Mutating a minibinder against a transketolase-like domain

The target is a transketolase-like pyrimidine-binding domain-containing protein from the Patescibacteria group, possibly just one domain of it. The binder is a 73-residue helical miniprotein.

Target sequence: MPDLRKAFFDYMSEIAKNDKSVILLVGDLGFSFVEEYAEKYPKQFINTGCIEQSLIGIAAGLARGGKKPYVYSGSIFLIARAYEQIRDDIAFNNTNVKLCGTGASQFLGFSHNWIGNENEEDLLKNLPNIKRFYPQSEIELKQALMSEGCAYVRL

Starting binder: MSPLDDDTKRIVAEGYADYVVRRVERYRRDGYSNDELFDIAMRRVERVLEAIGADDPDIIAYARRILREEFRQ

Co-folded model of the target and the binder:
């Protein structure tokens, strides 16, 4: 499985350079790709300090105001913690937000990973409008990030 | 201080205020008055605007005006 996180930030930089309405939202800073993007595109970056429910609310408002928000967070936190907000404020009205979830190291254990038979697809598949992308290549990732309407993209 | 331009800060303030209005409306069935809902919503919006560095006085005032209109008695 390719590590699509670097490709994600490379594409976000390309997209942000060419479209000033693009805004990347993160709940946690902690590695150089995020910091590099924030340094290059400070007017297109929001760090909320890891409150996923607030991330969704900010993103939904930005999209309604004509911006193109991309939300980056750990998949378990983004989907499970903020599920109600995703259901109500993103999926229901097809709000133009890209939810970009990443996995965590197995070392971080159950608190940072999906457990047992649970997975994000089972939570999202019954919601209206939200496209769900599980890209297996950089080409598929770019296609997912450029899609229209609300989407979930698993990195 | 956030490097976001004022237009983006206003969009965040308006959008997040609208989001918070929907979240606090559930308290209405618990007997909360419009003034109480306004106070709760305003505190939540101010906290988020402060956290992202978009709490300029005019942006806060804009958010307050939106919330006052939503919870008009």
């Amino acid at each position: 499985m390719p590590d699509l996180r670097k490709a994600f930030f490379d594409y976000m930089s390309e997209i942000a350079k060419n479209d000033k309405s693009v805004i990347l939202l993160v709940g946690d800073l902690g590695f150089s790709f995020v910091e590099e993007y924030a340094e290059k595109y400070p007017k297109q970056f929001i760090n909320t300090g890891c409150i996923e429910q607030s991330l969704i609310g900010i993103a939904a408002g930005l999209a309604r105001g004509g911006k193109k928000p991309y939300v980056y967070s750990g998949s378990i936190f983004l989907i499970a913690r903020a599920y109600e907000q995703i259901r109500d404020d993103i999926a229901f009205n097809n709000t133009n937000v890209k939810l970009c979830g990443t996995g965590a190291s197995q070392f971080l254990g159950f608190s940072h990973n999906w457990i047992g038979n649970e997975n994000e697809e089972d939570l999202l598949k019954n919601l209206p409008n939200i496209k769900r992308f599980y890209p297996q290549s950089e080409i598929e990732l770019k296609q997912a990030l450029m899609s229209e309407g609300c989407a979930y993209v698993r990195l | 201080m956030s490097p976001l331009d004022d237009d983006t800060k206003r969009i965040v303030a308006e959008g997040y205020a609208d989001y918070v209005v929907r979240r606090v409306e559930r308290y209405r069935r618990d007997g909360y008055s419009n003034d109480e809902l306004f106070d709760i919503a305003m505190r939540r919006v101010e906290r988020v605007l402060e956290a992202i560095g978009a709490d300029d006085p005019d942006i806060i005032a804009y958010a307050r005006r939106i919330l006052r209109e939503e919870f008009r008695q």

The starting design binds mainly through its first helix. Binder Ile11, Val12 and Tyr16 cover a nonpolar stretch around target Ile58 and Leu62, and Tyr19 lies against target Gly57, Gln85 and Asp89. Further along, binder Arg22, Arg23 and Arg26 face target Glu84, Asp88 and Asp89, while binder Asp7 and Asp18 pair with target Lys67 and Arg64, respectively. The second helix adds Val48 and Ile52, and the N-terminal loop rests on target Pro42, Lys43 and Ile46.

All structures and binding outcomes here are computed, and none has been measured. Each trial is compared with the template, meaning the best design up to that point, and mutations always refer to the binder.

1. Basically, I52Q pushes predicted binding far downward. In the template, Ile52 packs from the second helix against target Ile46 and Thr48. With glutamine there, the model cannot place the binder reliably, so there are no new contacts to inspect. A polar amide is probably a poor substitute for hydrocarbon on this patch.

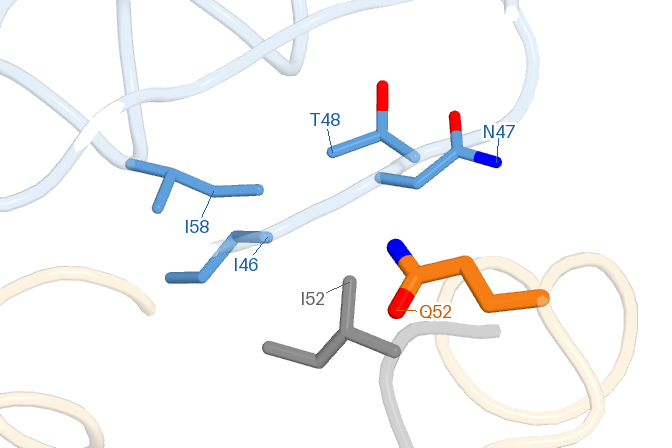
I52Q overlaid on the template's pose near target Ile46, Thr48 and Ile58, with the old side chain gray, the new one orange and target residues blue. The close-ups each come from a single predicted structure, whose polar contacts are dashed; the text goes by what most predictions agree on, which may be fewer bonds.

2. D18L+R23L+R26F in the binder greatly weakens predicted binding. Asp18 had paired with target Arg64, Arg23 with Glu84 and Asp88, and Arg26 with Glu84. All become hydrophobic, and no convincing complex emerges. Offering greasy side chains to charged partners is a plausible cause, though the blame cannot be divided among them.

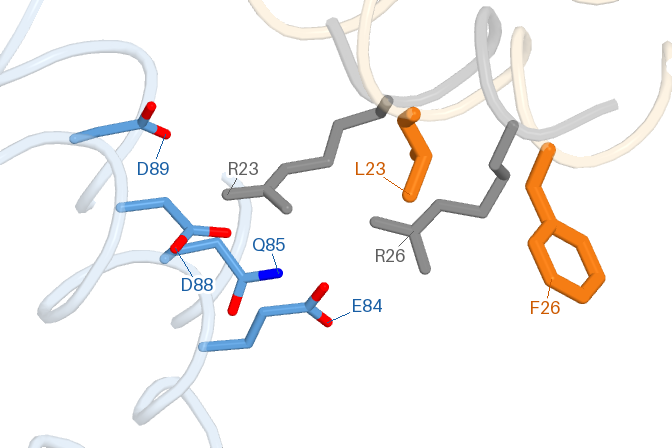
R23L and R26F beside target Glu84, Gln85, Asp88 and Asp89.

3. For P3K+R23E+R26I, predicted affinity is compromised. Lys3 packs against target Pro42 just as the proline did, but Glu23 and Ile26 have no lasting contact with the target. The arginines' salt bridges are gone, and glutamate brings negative charge toward the acidic Glu84 and Asp88. That end of the helix is the likelier source of the loss.

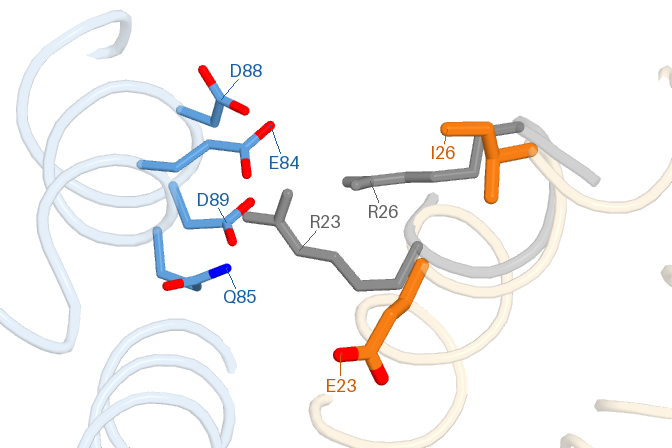
R23E and R26I with target Glu84, Gln85, Asp88 and Asp89.

4. The M1N+T8A+I11L mutant shows enhanced binding in the model and becomes the template. Ile11 lay against target Leu62, Gly65 and Lys67, whereas Leu11 sits on Ile23 and Leu62, both nonpolar. Asn1 only grazes target Asn47, and position 8 remains a light contact, now near Pro42, Phe45 and Ile46. The gain comes even though binder Tyr16 loses its hydrogen bond to target Ser54 and its packing on Gly57. A better hydrophobic fit at 11 could explain it, but no mutation is tested alone.

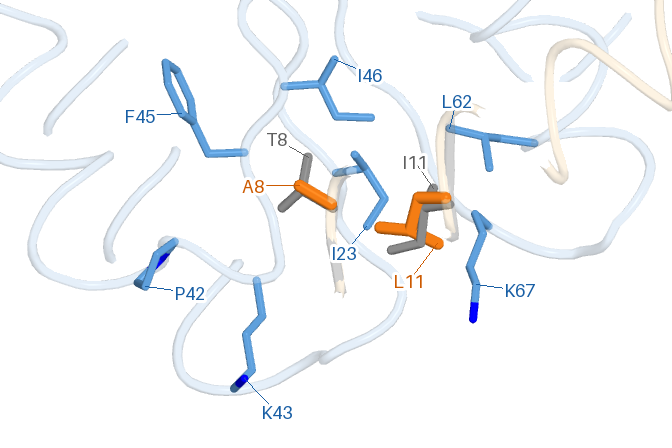
I11L and T8A, with the old binder overlaid on the new pose, near target Ile23, Phe45, Ile46 and Leu62.

5. Computationally, D18L leaves binding about unchanged, so the template stays. Asp18 packed against target Gly61 and Arg64 and formed a salt bridge with the latter. Leu18 keeps the Gly61 contact and has a backbone hydrogen bond to Arg64. The salt bridge therefore looks dispensable, which suggests that the arginine mutations mattered more in trial 2.

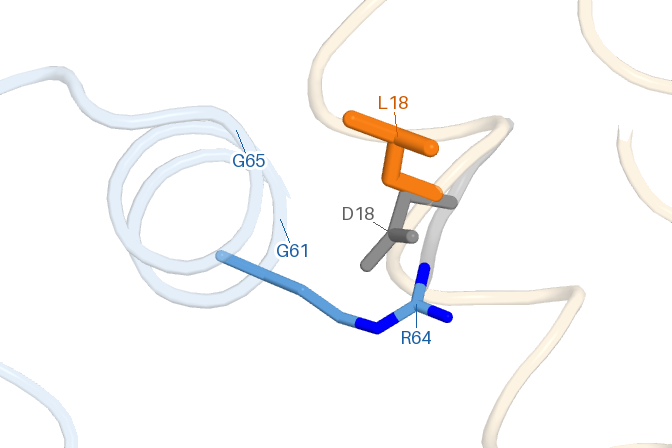
D18L next to target Gly61, Arg64 and Gly65.

6. Basically, I52Q on the current template sends predicted binding sharply down. Here Ile52 packs only against target Thr48, yet the glutamine version again has no dependable binding mode. Even this modest contact seems to need a nonpolar side chain, although isoleucine may also help hold the binder's own helices together.

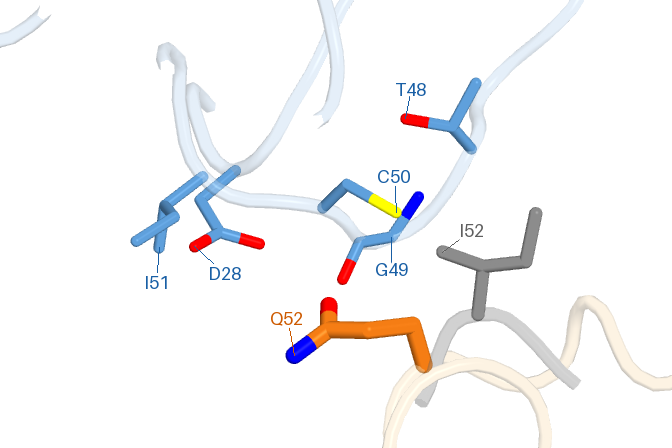
I52Q near target Asp28, Thr48, Cys50 and Ile51.

7. D7Q+Y16L+R22Y in the binder is predicted to weaken binding severely. Asp7 had a salt bridge with target Lys43, Tyr16 covered Ser54 and Ile58, and Arg22 lay against the like-charged Arg64. The variant's placement is too uncertain to read. Losing the charge pair, shrinking position 16 or putting a ring at 22 could each contribute.

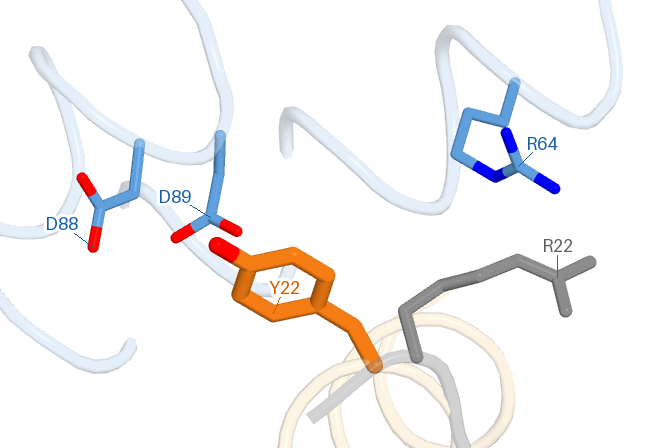
R22Y overlaid on the template's pose, with target Arg64, Asp88 and Asp89.

8. Predicted affinity for V12I is badly compromised. Valine and isoleucine both pack against target Ile46 and Ile58, so the contacts alone don't explain the drop. Isoleucine is only one methylene larger, and my inference is that this spot has no room to spare.

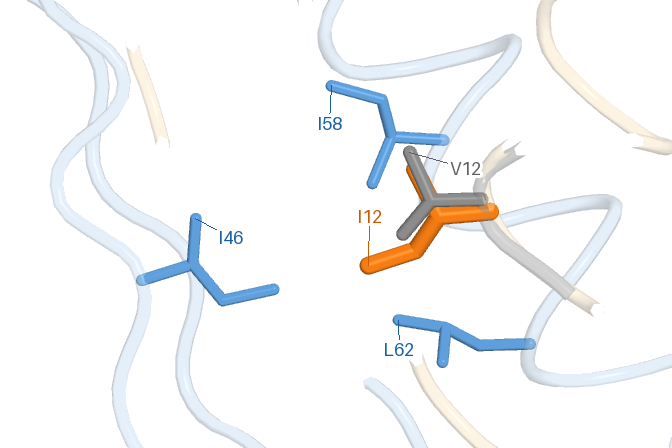
V12I, with the old binder overlaid on the new pose, beside target Ile46, Ile58 and Leu62.

9. The L4M+D5S+R22A mutant has greatly diminished binding in the model. Leu4 packed against target Ile46, but Met4 merely brushes Asn47 and Thr48. Ser5 gives up the salt bridge Asp5 made with target Lys43 and hardly reaches Pro42, while Ala22 only skims Arg64. Binder Leu11 picks up Ile46, evidently without compensating. Every mutated position loosens its contact, so the cause is ambiguous.

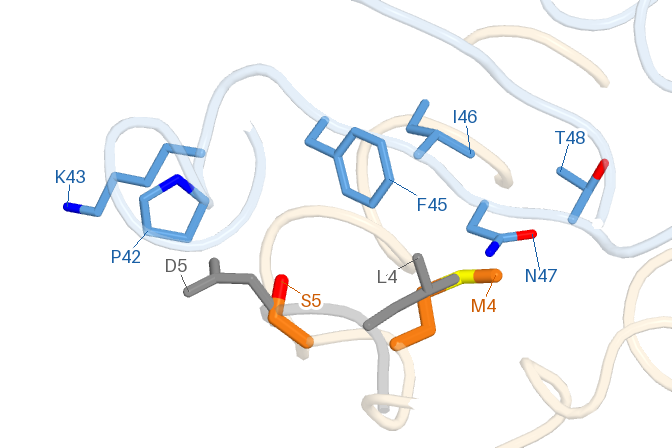
L4M and D5S near target Pro42, Lys43, Ile46, Asn47 and Thr48.

10. In the calculations, V12L weakens binding drastically. Valine's packing against target Ile46 and Ile58 gives way to a complex the model cannot settle on. Leucine and isoleucine branch differently but both lose here, which points to size as the limit at position 12.

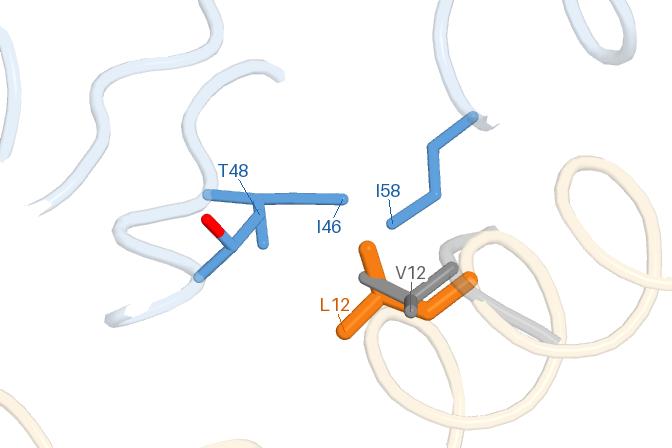
V12L with target Ile46, Thr48 and Ile58.

11. Basically, D5E+Y19R+R23Y drives predicted binding far lower. In the template, Asp5 pairs with target Lys43, Tyr19 lies on Gly57 and Asp89, and Arg23 bridges to Glu84, Asp88 and Asp89. No trustworthy arrangement is found for the variant. Glycine leaves a flat spot on a helix that suits an aromatic ring, so moving the ring to 23 and the charge to 19 may mismatch both sites.

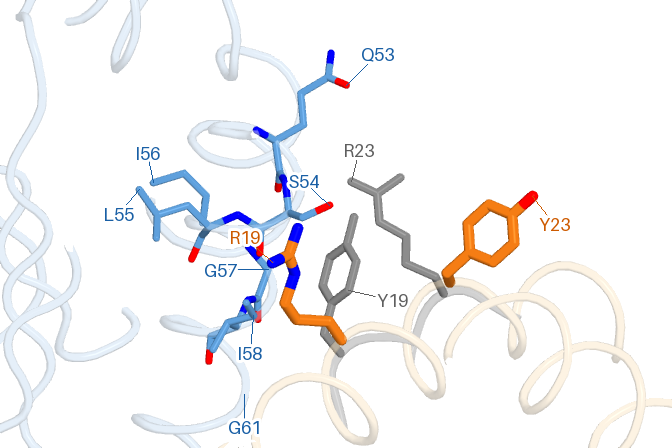
Y19R and R23Y overlaid on the template's pose, with target Ser54, Gly57, Ile58 and Gly61.

12. L4A+A8L+Y16V in the binder weakens predicted binding by a wide margin. Leu4 had packed against target Ile46 and Tyr16 against Ser54 and Ile58, and both get smaller. Meanwhile Ala8, which sat lightly by target Pro42, Phe45 and Ile46, gets larger. The binder's position becomes uncertain, so lost packing and crowding both remain possibilities.

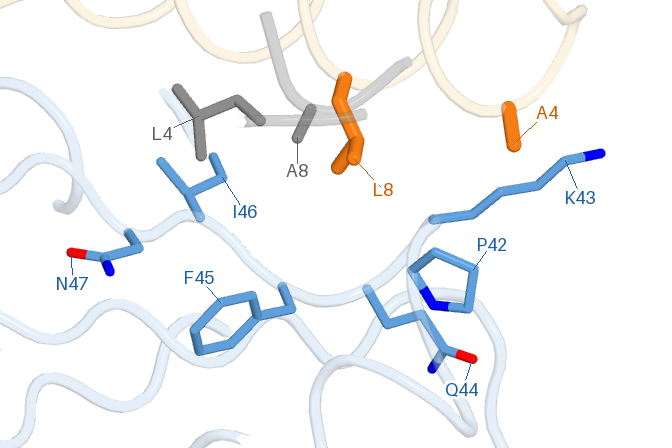
A8L and L4A near target Pro42, Lys43, Phe45 and Ile46.

13. For D18L+V48F+E70Q, predicted affinity is improved, and this becomes the template. Val48 reached only target Ser54, while Phe48 spreads over Cys50, Ser54 and Ile58. Leu18 keeps Gly61 but drops the salt bridge to Arg64, and position 70 stays off the target. The pose shifts: binder Leu11 gains Ile46 and Glu14 gains Leu62, as Leu4 leaves Ile46, Val12 leaves Ile58 and Tyr16 leaves Ser54. Since D18L alone was about neutral, the ring filling spare space is the best guess, though V48F is not separated from E70Q.

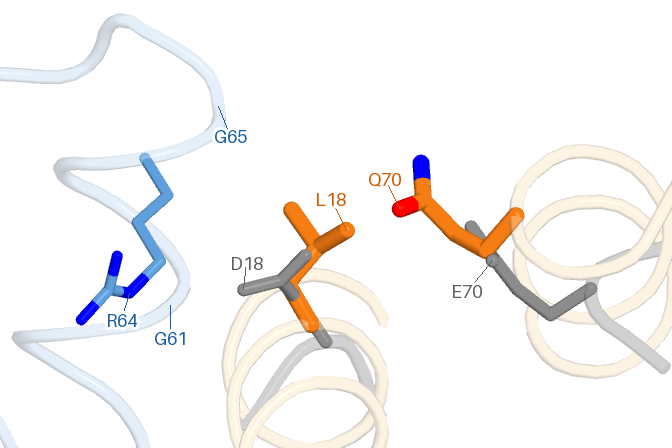
D18L and E70Q, shown with target Gly61, Arg64 and Gly65.

14. The G15E+Y19L+R23L mutant shows strongly diminished predicted binding. Gly15 sat close to the target helix spanning Gly57 to Leu62. Glu15 packs against Gly61, Arg64 and Gly65 and forms a salt bridge with Arg64, but the whole binder moves. Leu19 trades Gly57 for Arg64 while keeping Asp89, and Leu23 packs on Asp88 and Phe92 in place of arginine's salt bridges to Glu84 and Asp89. Binder Asp7 also loses Lys43. The new contacts apparently do not repay what is displaced.

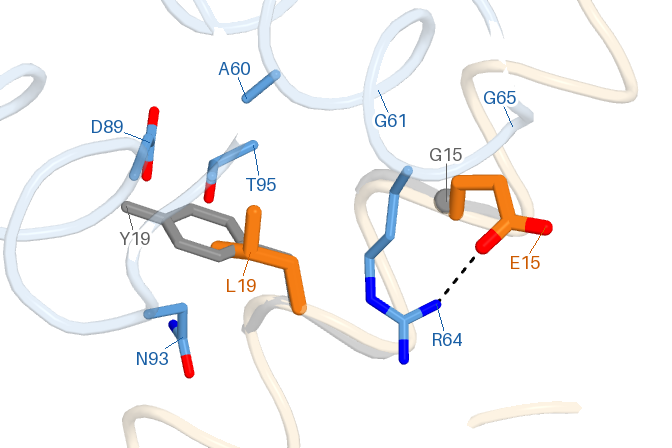
Y19L and G15E, with the old binder overlaid on the new pose, near target Gly61, Arg64, Gly65 and Asp89.

15. In the modelling, A8S+L11H+R23E weakens binding heavily. Ala8 was only grazing target Phe45, but Leu11 was nestled among Ile23, Ile46 and Leu62, and Arg23 was paired with Glu84 and Asp89. The variant has no credible docked position. A polar ring in a hydrophobic cluster and an acid facing other acids would each be expected to hurt.

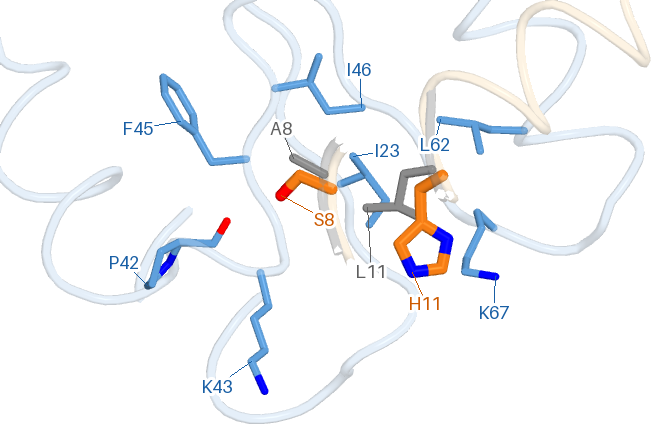
L11H and A8S overlaid on the template's pose, among target Ile23, Phe45, Ile46 and Leu62.

16. Basically, R22A pushes predicted binding upward, and it is kept. Arg22 pressed a positive charge against target Arg64. Alanine still packs there without the repulsion, and nearby binder Arg23 gains a salt bridge to target Asp88 while Arg26 gains one to Asp89. Relief of the like-charge contact is the likely reason. This also casts suspicion on L4M and D5S in trial 9, although that was a different template.

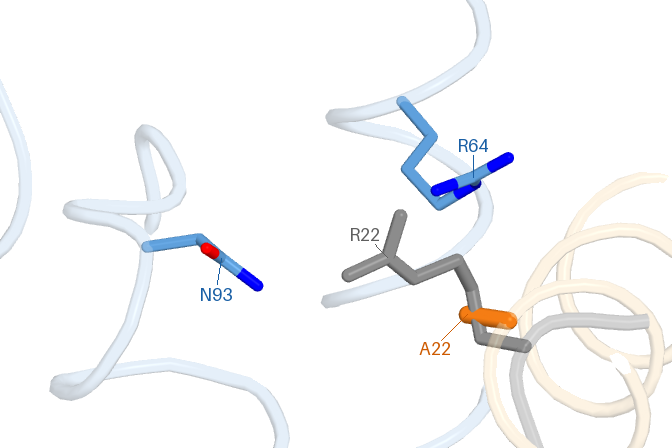
R22A beside target Arg64 and Asn93.

17. D7E+Y19T+R26N in the binder greatly weakens predicted binding. Glu7 packs against target Lys43, which Asp7 hardly reached. Thr19 stays on Gly57 and hydrogen bonds to the backbone of Gly57 and Gly61, but loses tyrosine's contact with Asp89. Asn26 no longer holds the target, ending the salt bridge to Asp89. Elsewhere, binder Glu14 loses Leu62 and Lys67, and Tyr16 loses Ile58. The added hydrogen bonds seem a poor exchange for the ring and the charge pairs.

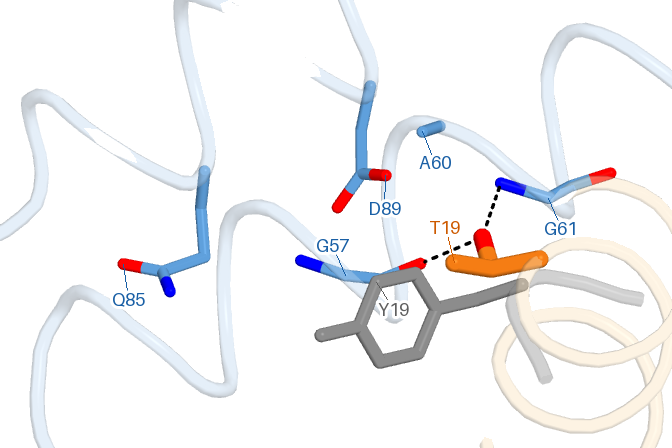
Y19T with target Gly57, Ala60, Gly61, Gln85 and Asp89.

The best design overall is the one from trial 16, carrying M1N+T8A+I11L+D18L+R22A+V48F+E70Q. It is predicted to bind far better than the start, and its interface is modelled with confidence.

Final binder: NSPLDDDAKRLVAEGYALYVVARVERYRRDGYSNDELFDIAMRRVERFLEAIGADDPDIIAYARRILREQFRQ

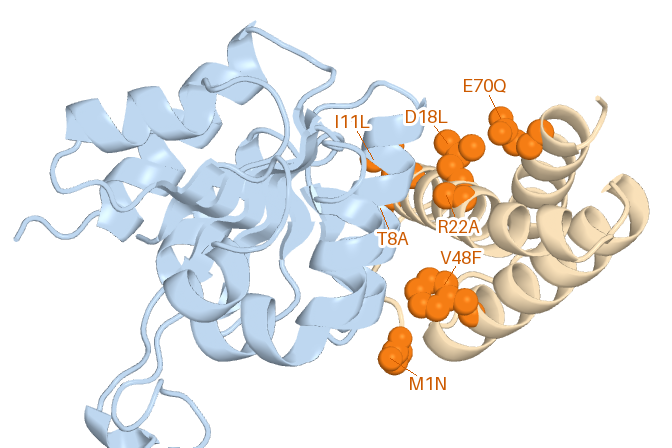
The whole final complex, with the target pale blue, the binder pale orange and the side chains that differ from the start as orange spheres.

So what does this target want? The predictions favor closely fitted hydrophobic packing across its nonpolar patch: binder Leu11 on target Ile23 and Ile46, Val12 on Ile46, Tyr16 on Ile58, and Phe48 over Cys50, Ser54 and Ile58. Binder Tyr19 covers target Gly57 and reaches Asp89. At target Gly61, either leucine or aspartate at binder position 18 appears acceptable.

Around that core, they favor complementary charge: binder Arg23 and Arg26 toward the acidic Glu84, Asp88 and Asp89, and Glu14 toward Lys67. Next to target Arg64, a small, neutral alanine at binder position 22 is preferred to arginine.

The clearest things to avoid, each tested alone, are enlarging Val12 to isoleucine or leucine and replacing Ile52 with glutamine. Every variant that replaces Tyr16, Tyr19, Arg23 or Arg26 is also predicted to bind worse, as are those with glutamate at 15 or histidine at 11. Those mutations always come with others, so the case against each is less direct.